A binder at this site has to cover a surface on which hydrophobic side chains lie close to charges of both signs. The target is a LAGLIDADG homing endonuclease domain-containing protein from Bacillales, and the site consists mostly of β-strands and loops. The binder is a nanobody, numbered sequentially along its chain rather than by an antibody scheme.

Target sequence: MKSLAECFKDLGFISDIPRYREGEKHYFYRVFVKDLSENTSLIVEGYRKMGYSTYRFSFYKATFVDKGRKINEKVYLENASPFQVLQRVRSFINYIERSS

Starting nanobody: QVQLQESGGGLVQAGGSLRLSCTVSGRTDGIDIRGWFRQAAGKGREFVAAMSWNAGSTYHTDSVKGRFTISKDSAKNTMYLQMNSLKPEDTAVYYCAHRDSIGAFSGDHNYPNWGQGTQVTVSS

Here is the predicted structure of the unmutated complex.
């Protein structure tokens, strides 16, 4: 069974798990990014509060300008389970690939 | 404040190999994305490859996939670009870049911190 990270890699996403100094954050964060162009990406962000067992995800498209400032954000999913977000992203990728 | 220094450029014949290095100094807490870009004379700067420093995830543009490999040495805080099967079309100044925010990996405007560049020249 493939991990969530492996599934997103198969879909063309790069992942990151930021490192924070001890005591700096009260949650765990991970992100998956797939470029649609030089300035526009699909973003899957996951948060897990300390003491909780699972991540909750959002999935959106945004344009990044001026050293990463985000504009034209379109949210496709919020507060989703790993399974829900993966299914929604797969459906989205299939749609855009069939339209090209 | 983050500072980057490239090295390892030079003149090489087509089919040859070079390894570029990018050493990063300064504070790199949080998101740590490092990329390689290149700029040929008279052209815009183009994306080559990127790495998530903490996760080790990598991405290469299609034209270099299979020929170029991005890697790191965490102890030296140094990113490498191993370039094999070099072509005259790879001739450019190669830059490394860093950012601490999410954004499109291939957009140079998303990176606030840049090295000075190192010249790679591939003769036919």
């Amino acid at each position: 069974m493939k991990s969530l990270a492996e599934c997103f890699k198969d879909l063309g996403f790069i992942s990151d798990i930021p490192r924070y100094r001890e005591g700096e954050k009260h949650y765990f964060y991970r992100v998956f990014v797939k470029d649609l162009s030089e300035n526009t990406s699909l973003i899957v962000e996951g948060y897990r509060k300390m003491g909780y067992s699972t991540y909750r995800f959002s999935f959106y498209k945004a344009t990044f300008v001026d050293k990463g400032r985000k504009i034209n954000e379109k949210v496709y999913l919020e507060n989703a389970s790993p399974f829900q977000v993966l299914q929604r992203v797969r459906s989205f990728i299939n749609y855009i690939e069939r339209s090209s | 404040q983050v500072q980057l220094q490239e090295s390892g450029g030079g003149l090489v014949q087509a089919g040859g190999s070079l390894r570029l290095s990018c050493t990063v100094s300064g504070r790199t807490d949080g998101i740590d994305i490092r990329g390689w870009f290149r700029q040929a004379a008279g052209k815009g700067r183009e994306f080559v490859a990127a790495m998530s420093w903490n996760a080790g995830s990598t991405y290469h543009t299609d034209s270099v996939k299979g020929r170029f490999t991005i890697s790191k040495d965490s102890a030296k805080n140094t990113m490498y670009l191993q370039m094999n099967s070099l072509k005259p079309e790879d001739t450019a100044v190669y830059y490394c870049a860093h950012r601490d925010s999410i954004g499109a990996f291939s957009g140079d405007h998303n990176y606030p911190n840049w090295g000075q560049g190192t010249q790679v020249t591939v003769s036919s």

All structures and binding outcomes here are computed predictions, not measurements. Each candidate makes one edit to the running best, initially the starting nanobody, and is compared with it.

## Candidate 1: Arg27Leu

Binder Arg27, in CDR1, lies near the like charge of target Arg21. When Arg27Leu is applied, predicted binding weakens. Leucine finds no lasting partner on the target. Removing a repulsion might be expected to help, so the contacts do not explain the result. Arg27 stays.

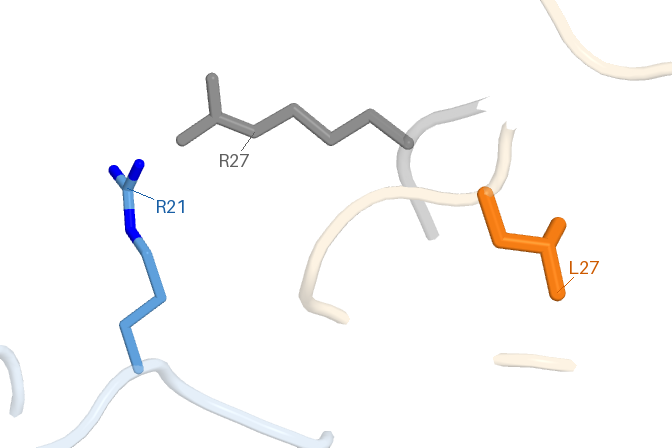
Arg27Leu near target Arg21, with the old side chain in gray, the new one in orange and target residues in blue. Throughout, dashed lines are the polar contacts of just the one model drawn; the text follows the consensus of the predictions, so the two can differ.

## Candidate 2: Gly30Tyr

Gly30, in CDR1, forms a backbone-to-backbone hydrogen bond with target Arg19. Gly30Tyr is expected to weaken the complex. Tyrosine lies against target Pro18, Arg19, Tyr20 and Arg21, but the hydrogen bond disappears, as does the contact of binder Ile33 with target Asp16. Glycine may permit a close backbone approach that the added surface cannot replace, and it is retained.

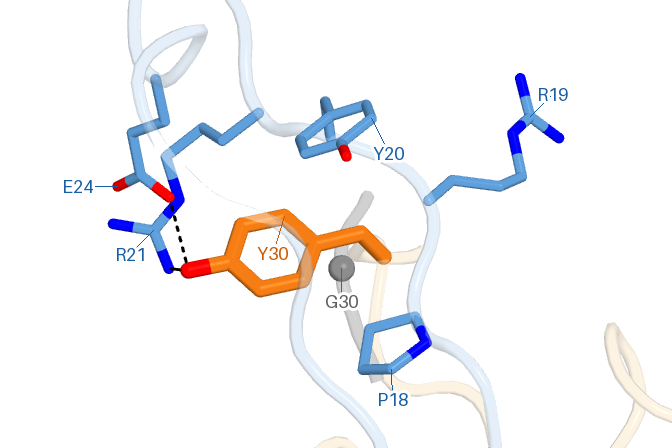
Gly30Tyr beside target Pro18, Arg19, Tyr20, Arg21 and Glu24.

## Candidate 3: Asn110Gln

Asn110, in CDR3, only grazes target Glu38, Phe64, Val65, Lys67 and Gly68. Asn110Gln makes the nanobody a better predicted binder. Glutamine rests on target Phe64 and hydrogen-bonds to its backbone, while binder His109 gives up its own bond to that backbone and binder Tyr59 reaches target Ile14. The extra methylene may settle the loop more favorably, though the new bond need not be the cause. This candidate becomes the running best.

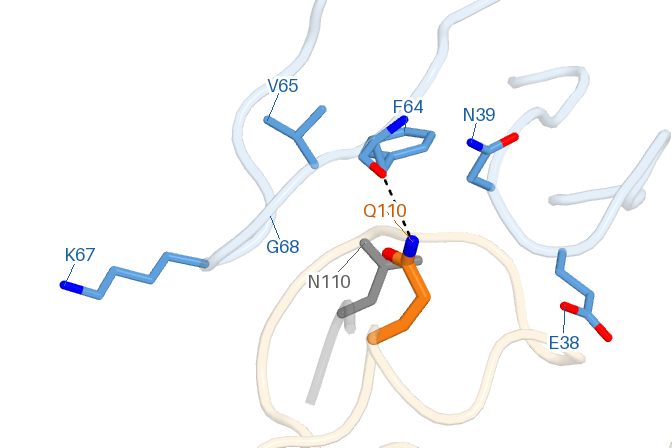
Asn110Gln among target Glu38, Asn39, Phe64, Val65, Lys67 and Gly68.

## Candidate 4: Gly103Leu

Gly103, in CDR3, sits loosely over target Val33, Asp35, Ser41 and Phe64. Gly103Leu leaves computed binding about where it was. Leucine meets target Ile43 and Phe64, but binder Ile102 loses its contact with Phe64. The patch evidently accepts a hydrophobic group, and the neighbors may simply be trading places on it. The edit is not kept.

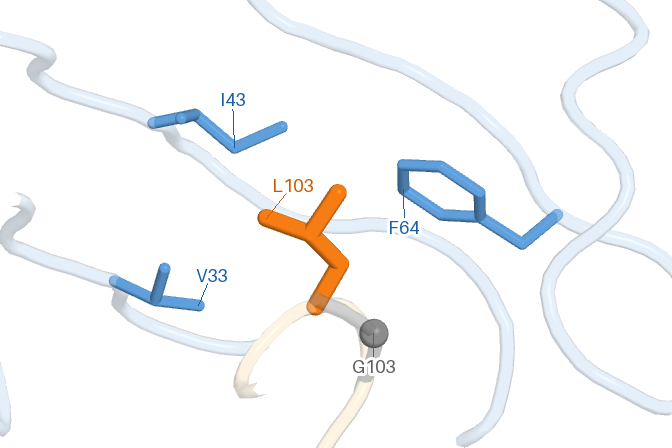
Gly103Leu with target Val33, Ile43 and Phe64.

## Candidate 5: Ile102Arg

Ile102, in CDR3, rests on a hydrophobic patch formed by target Val31, Ile43 and Phe64. With Ile102Arg, the modelled hold on the target weakens. Arginine gains a salt bridge to target Glu45 and a hydrogen bond to target Tyr29, and still touches Phe64, but leaves Val31 and Ile43. Polar bonds, which compete with water, probably do not repay the lost hydrophobic cover. Ile102 stays.

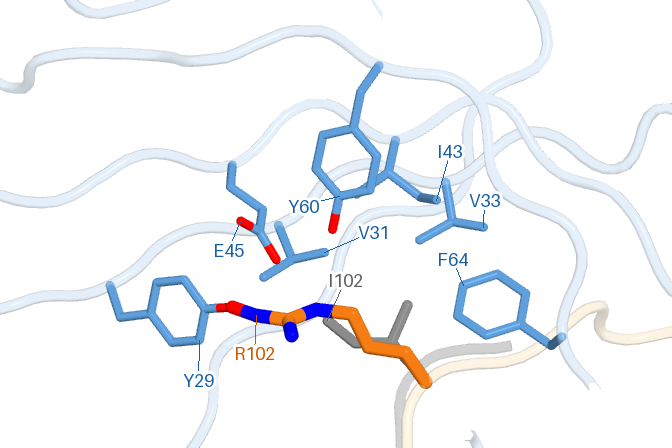
Ile102Arg with target Tyr29, Val31, Ile43, Glu45 and Phe64.

## Candidate 6: Asp29Phe

Binder Asp29, in CDR1, forms a salt bridge with target Arg21 in the starting design, but in the running best merely brushes target Arg19. Asp29Phe is expected to strengthen the complex. Phenylalanine lies along target Arg19, Tyr20 and Arg21, and binder Ile31 shifts from target Pro18 to Asp16. Arginine side chains offer nonpolar surface as well as charge, so a hydrophobic residue plausibly serves better than an unpaired carboxylate. The edit joins Asn110Gln in the running best.

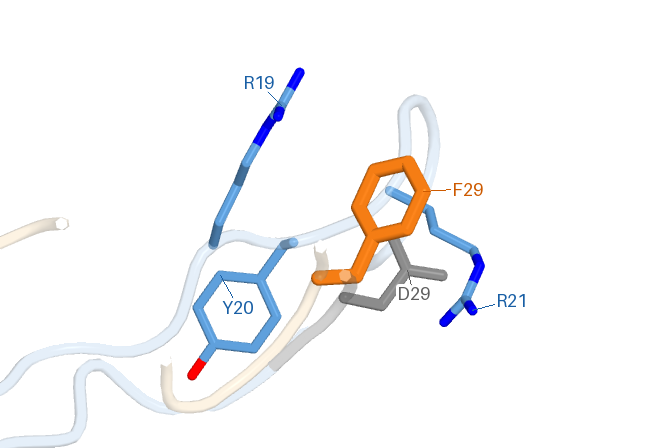
Asp29Phe against target Arg19, Tyr20 and Arg21.

## Candidate 7: Asn54Leu

Asn54, in CDR2, touches target Ile17 and hydrogen-bonds to its backbone. The nanobody carrying Asn54Leu is predicted to bind about as well as the running best. Leucine loses the hydrogen bond but contacts both Ile17 and Arg19 of the target, which may be an even exchange. Asn54 is retained.

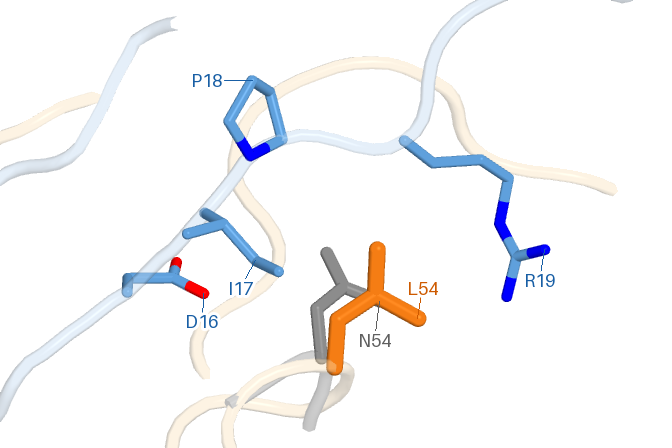
Asn54Leu beside target Asp16, Ile17, Pro18 and Arg19.

## Candidate 8: Asp32Asn

Asp32, in CDR1, hydrogen-bonds through its backbone to target Asp16. Asp32Asn moves predicted binding in neither direction. Asparagine keeps the same bond, and because the main chain supplies it, the side-chain charge seems to matter little. The running best is unchanged.

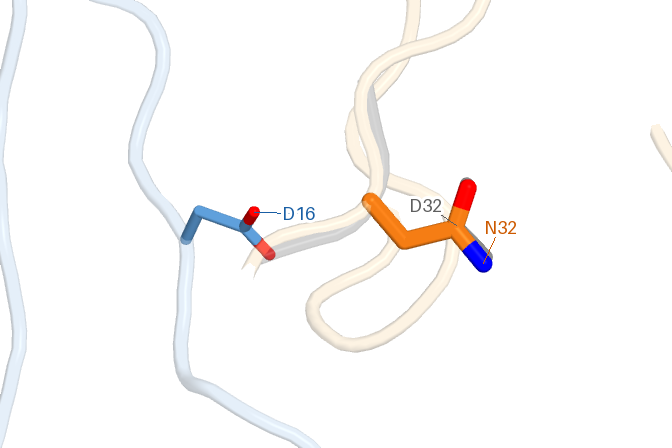
Asp32Asn next to target Asp16.

## Candidate 9: Ser52Gly

Ser52, in CDR2, hydrogen-bonds to the backbone of target Ser15 and presses against Asp16. When Ser52Gly is applied, the modelled association strengthens. Glycine itself only skims target Ile14, Ser15 and Asp16, but binder Ile31 gains contact with target Ile17, Pro18 and Tyr29. Removing the side chain may let the neighboring CDR1 seat more closely, outweighing the lost bond. The running best now carries Asp29Phe/Ser52Gly/Asn110Gln.

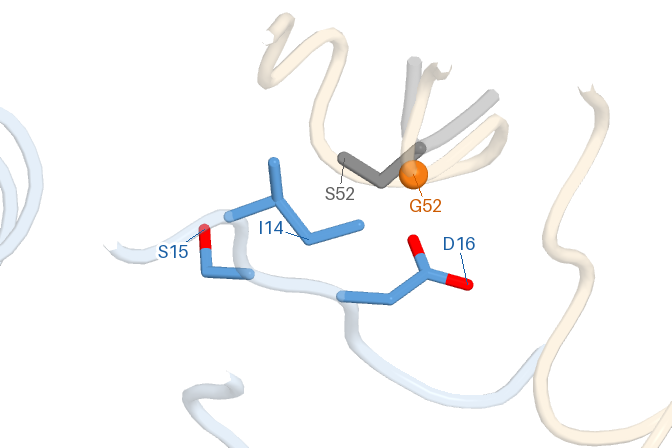
Ser52Gly facing target Ile14, Ser15 and Asp16.

## Candidate 10: Ser101His

Ser101, in CDR3, makes only glancing contact with target Lys67 and Gly68. Ser101His is expected to leave the complex about as stable as before. Histidine leans on both residues, and binder Ala104 picks up target Glu38. These contacts may be too exposed to solvent to add much, and the edit is set aside.

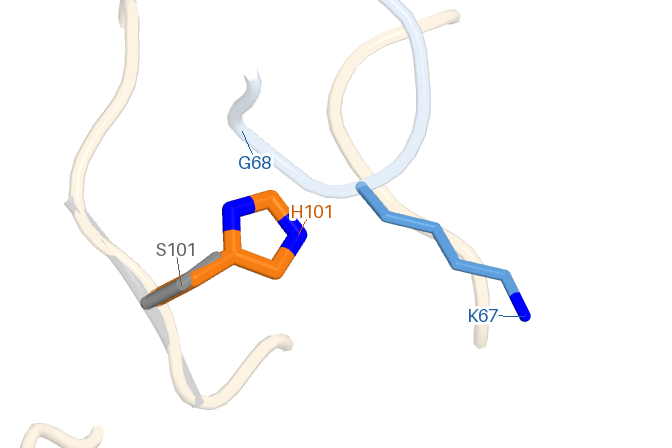
Ser101His near target Lys67 and Gly68.

## Candidate 11: Ala55Leu

Ala55, in CDR2, touches target Asp16 and hydrogen-bonds to it through the backbone. Ala55Leu makes no appreciable difference to predicted binding. Leucine preserves the bond and spreads onto target Ser15 and Ile17. There appears to be room for bulk, but little reward for it on this partly polar surface. Ala55 stays.

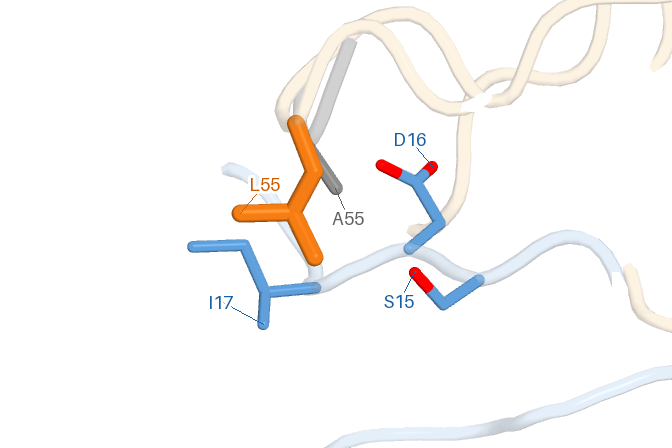
Ala55Leu over target Ser15, Asp16 and Ile17.

## Candidate 12: Asn54His

In the running best, Asn54 bonds through its backbone to target Asp16, besides touching Ile17 and hydrogen-bonding to that residue's backbone. Asn54His holds computed binding roughly level. Histidine keeps these interactions, adds a hydrogen bond to Asp16 and reaches target Arg19. Since asparagine, leucine and histidine fare alike, the position seems tolerant of quite different side chains. The edit is not carried forward.

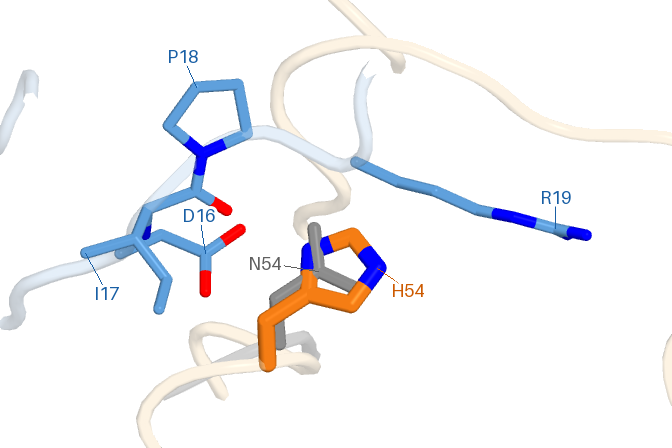
Asn54His alongside target Asp16, Ile17, Pro18 and Arg19.

## Candidate 13: Ile31Leu

Binder Ile31, in CDR1, nestles among target Asp16, Ile17, Pro18 and Tyr29. With Ile31Leu, predicted binding persists essentially unchanged. Leucine keeps Asp16, Ile17 and Pro18 and exchanges target Tyr29 for target Val31. The isomers probably bury similar hydrophobic surface despite their different branching. Isoleucine remains in place.

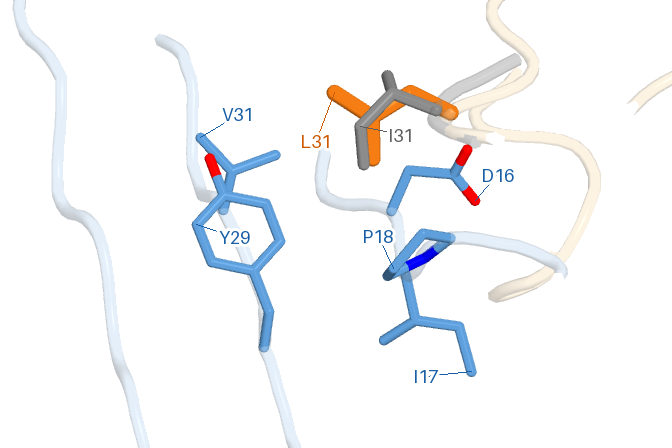
Ile31Leu among target Asp16, Ile17, Pro18, Tyr29 and Val31.

## Candidate 14: Thr58Asp

Thr58, in CDR2, hydrogen-bonds through its backbone to Lys9, on a target helix. Thr58Asp is expected neither to strengthen nor to weaken the complex appreciably. Aspartate keeps the bond and adds a salt bridge to Lys9. Pairing with a flexible lysine may gain little more than it costs to strip water from the charges. Thr58 is retained.

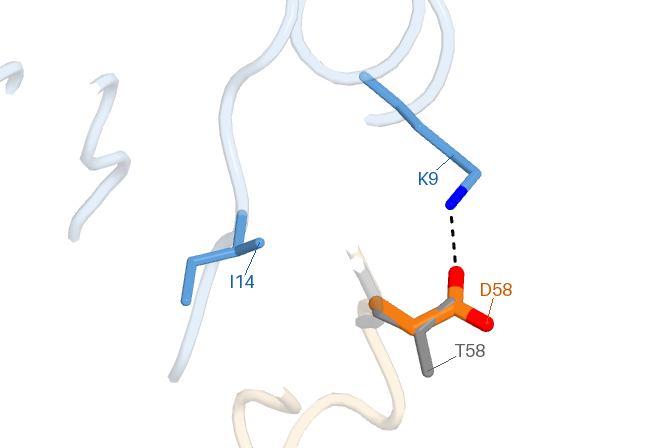
Thr58Asp with target Lys9 and Ile14.

## Candidate 15: Ser106Ala

Ser106, in CDR3, hydrogen-bonds to target Asp35 through both its backbone and its hydroxyl. The Ser106Ala nanobody is predicted to bind much as the running best does. Alanine keeps only the backbone bond, which suggests that the hydroxyl is dispensable. With nothing gained, Ser106 stays.

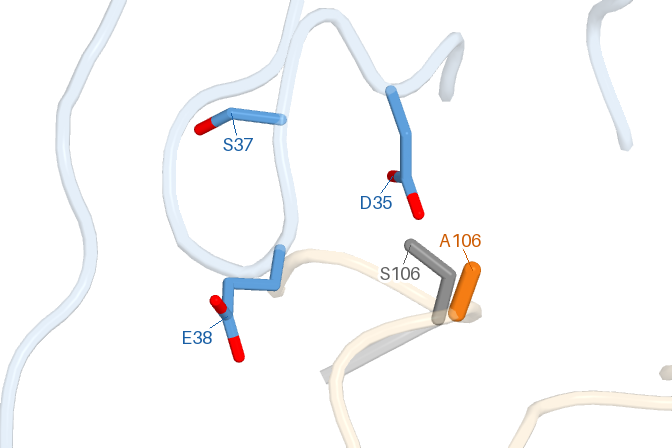
Ser106Ala near target Asp35, Ser37 and Glu38.

## Candidate 16: Gly103Asp

Gly103 is still in light contact with target Val33, Asp35, Ser41 and Phe64. Gly103Asp pushes predicted binding sharply downward. The nanobody shifts on the target, leaving the aspartate in only faint contact with target Arg21, and binder Phe29 loses target Arg19 and Tyr20. Leucine is tolerated here, so charge is a likelier cause than size: in the original pose, a carboxylate would face hydrophobic residues and the like charge of Asp35. The edit is discarded.

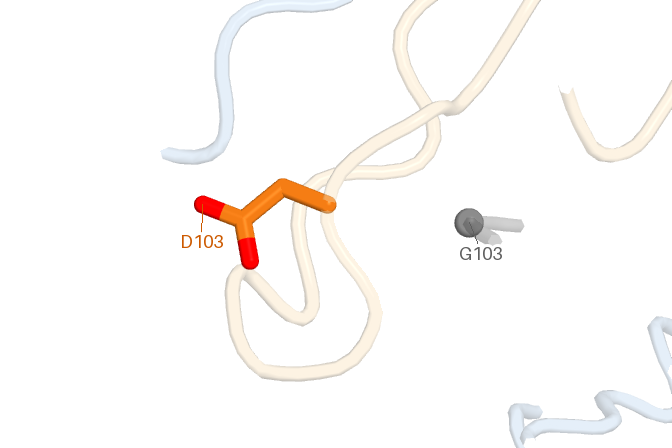
Gly103Asp with the old binder laid onto the new pose, where no target residue is close enough to be drawn.

## Candidate 17: Arg99Gln

Arg99, in CDR3, just reaches target Lys67 and Gly68. When Arg99Gln is applied, the computed interaction weakens. Glutamine has no persistent target contact. Elsewhere, binder Ile31 loses target Ile17 and binder Ile102 loses target Ile43, although binder Asn54 gains contact with target Asp16. Arginine's own contacts do not account for the loss, and it may instead help hold the loops in position. Arg99 stays.

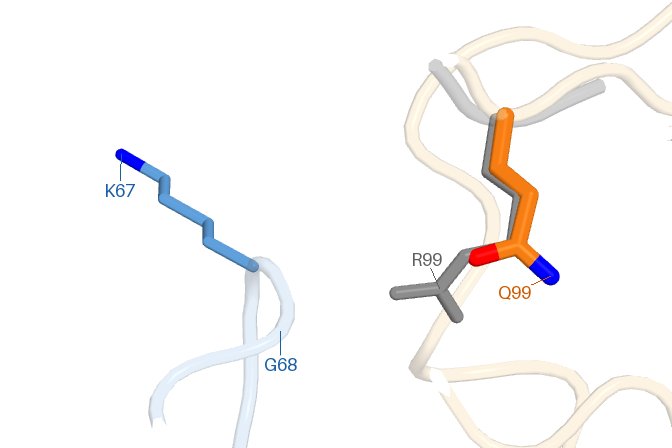
Arg99Gln near target Lys67 and Gly68.

## Candidate 18: Gln110Val

Gln110 rests on target Phe64 and hydrogen-bonds to its backbone. Gln110Val is expected to leave the strength of the complex about the same. Valine touches target Gly68 instead, while binder Ala104 takes up contact with Phe64 and forms backbone hydrogen bonds to target Asp35 and Ser41. The glutamine bond is therefore replaceable, perhaps because CDR3 can readjust to compensate. Gln110 is kept.

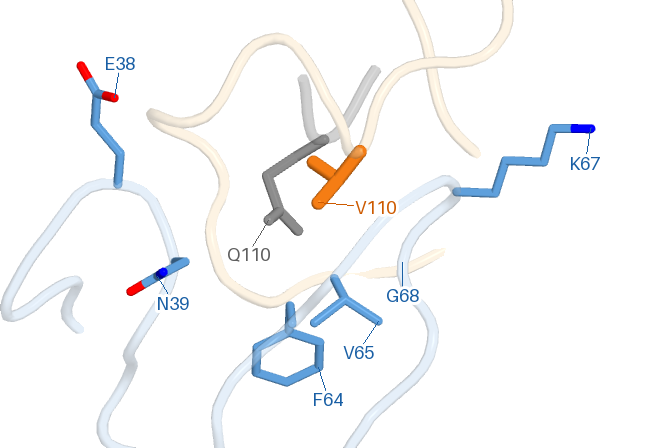
Gln110Val among target Glu38, Asn39, Phe64, Val65, Lys67 and Gly68.

## Candidate 19: Phe29Val

Binder Phe29 lies along target Arg19, Tyr20 and Arg21. Phe29Val gives a nanobody with much the same predicted affinity, although valine contacts only Arg21. The earlier gain at this position thus probably owes more to replacing aspartate with a nonpolar residue than to the aromatic ring itself. Phe29 is retained.

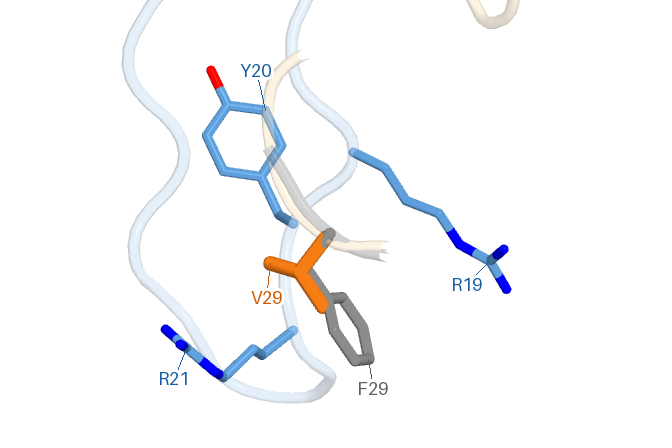
Phe29Val beside target Arg19, Tyr20 and Arg21.

## The resulting design

The best design overall is Asp29Phe/Ser52Gly/Asn110Gln. It is predicted to bind far better than the starting nanobody, and its interface is modelled with confidence.

Final nanobody: QVQLQESGGGLVQAGGSLRLSCTVSGRTFGIDIRGWFRQAAGKGREFVAAMGWNAGSTYHTDSVKGRFTISKDSAKNTMYLQMNSLKPEDTAVYYCAHRDSIGAFSGDHQYPNWGQGTQVTVSS

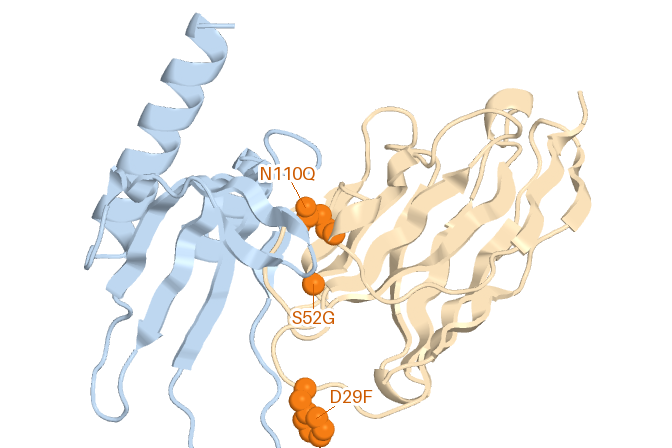
The whole final complex, with the target in pale blue, the binder in pale orange and the side chains that differ from the start as orange spheres.

The predictions favor hydrophobic cover combined with backbone hydrogen bonding. In CDR3, Ile102 covers target Val31, Ile43 and Phe64, while Phe105, never varied, lies on target Ile14, Val33, Lys34 and Asp35. In CDR1, isoleucine or leucine at binder position 31 fits against target Asp16 to Pro18, and phenylalanine or valine at position 29 suits the surface around target Arg21. The main chain of binder residues 32, 54 and 55 bonds to target Asp16, that of 105 and 106 to target Asp35, and that of Gly30 to target Arg19.

Glycine is favored over tyrosine at binder position 30 and over serine at 52, where the lack of a side chain seems to allow a close fit. At 110, glutamine is preferred to asparagine, and valine serves about as well as glutamine. The added bulk or polar bonds tried at 54, 55, 58 and 101 bring no clear predicted gain.

Above all, the predictions argue against charge on the hydrophobic patch under CDR3, whether arginine at binder position 102 or, more severely, aspartate at 103. They also favor keeping binder Arg27 and Arg99, whose replacement weakens modelled binding even though neither makes an evidently favorable contact with the target.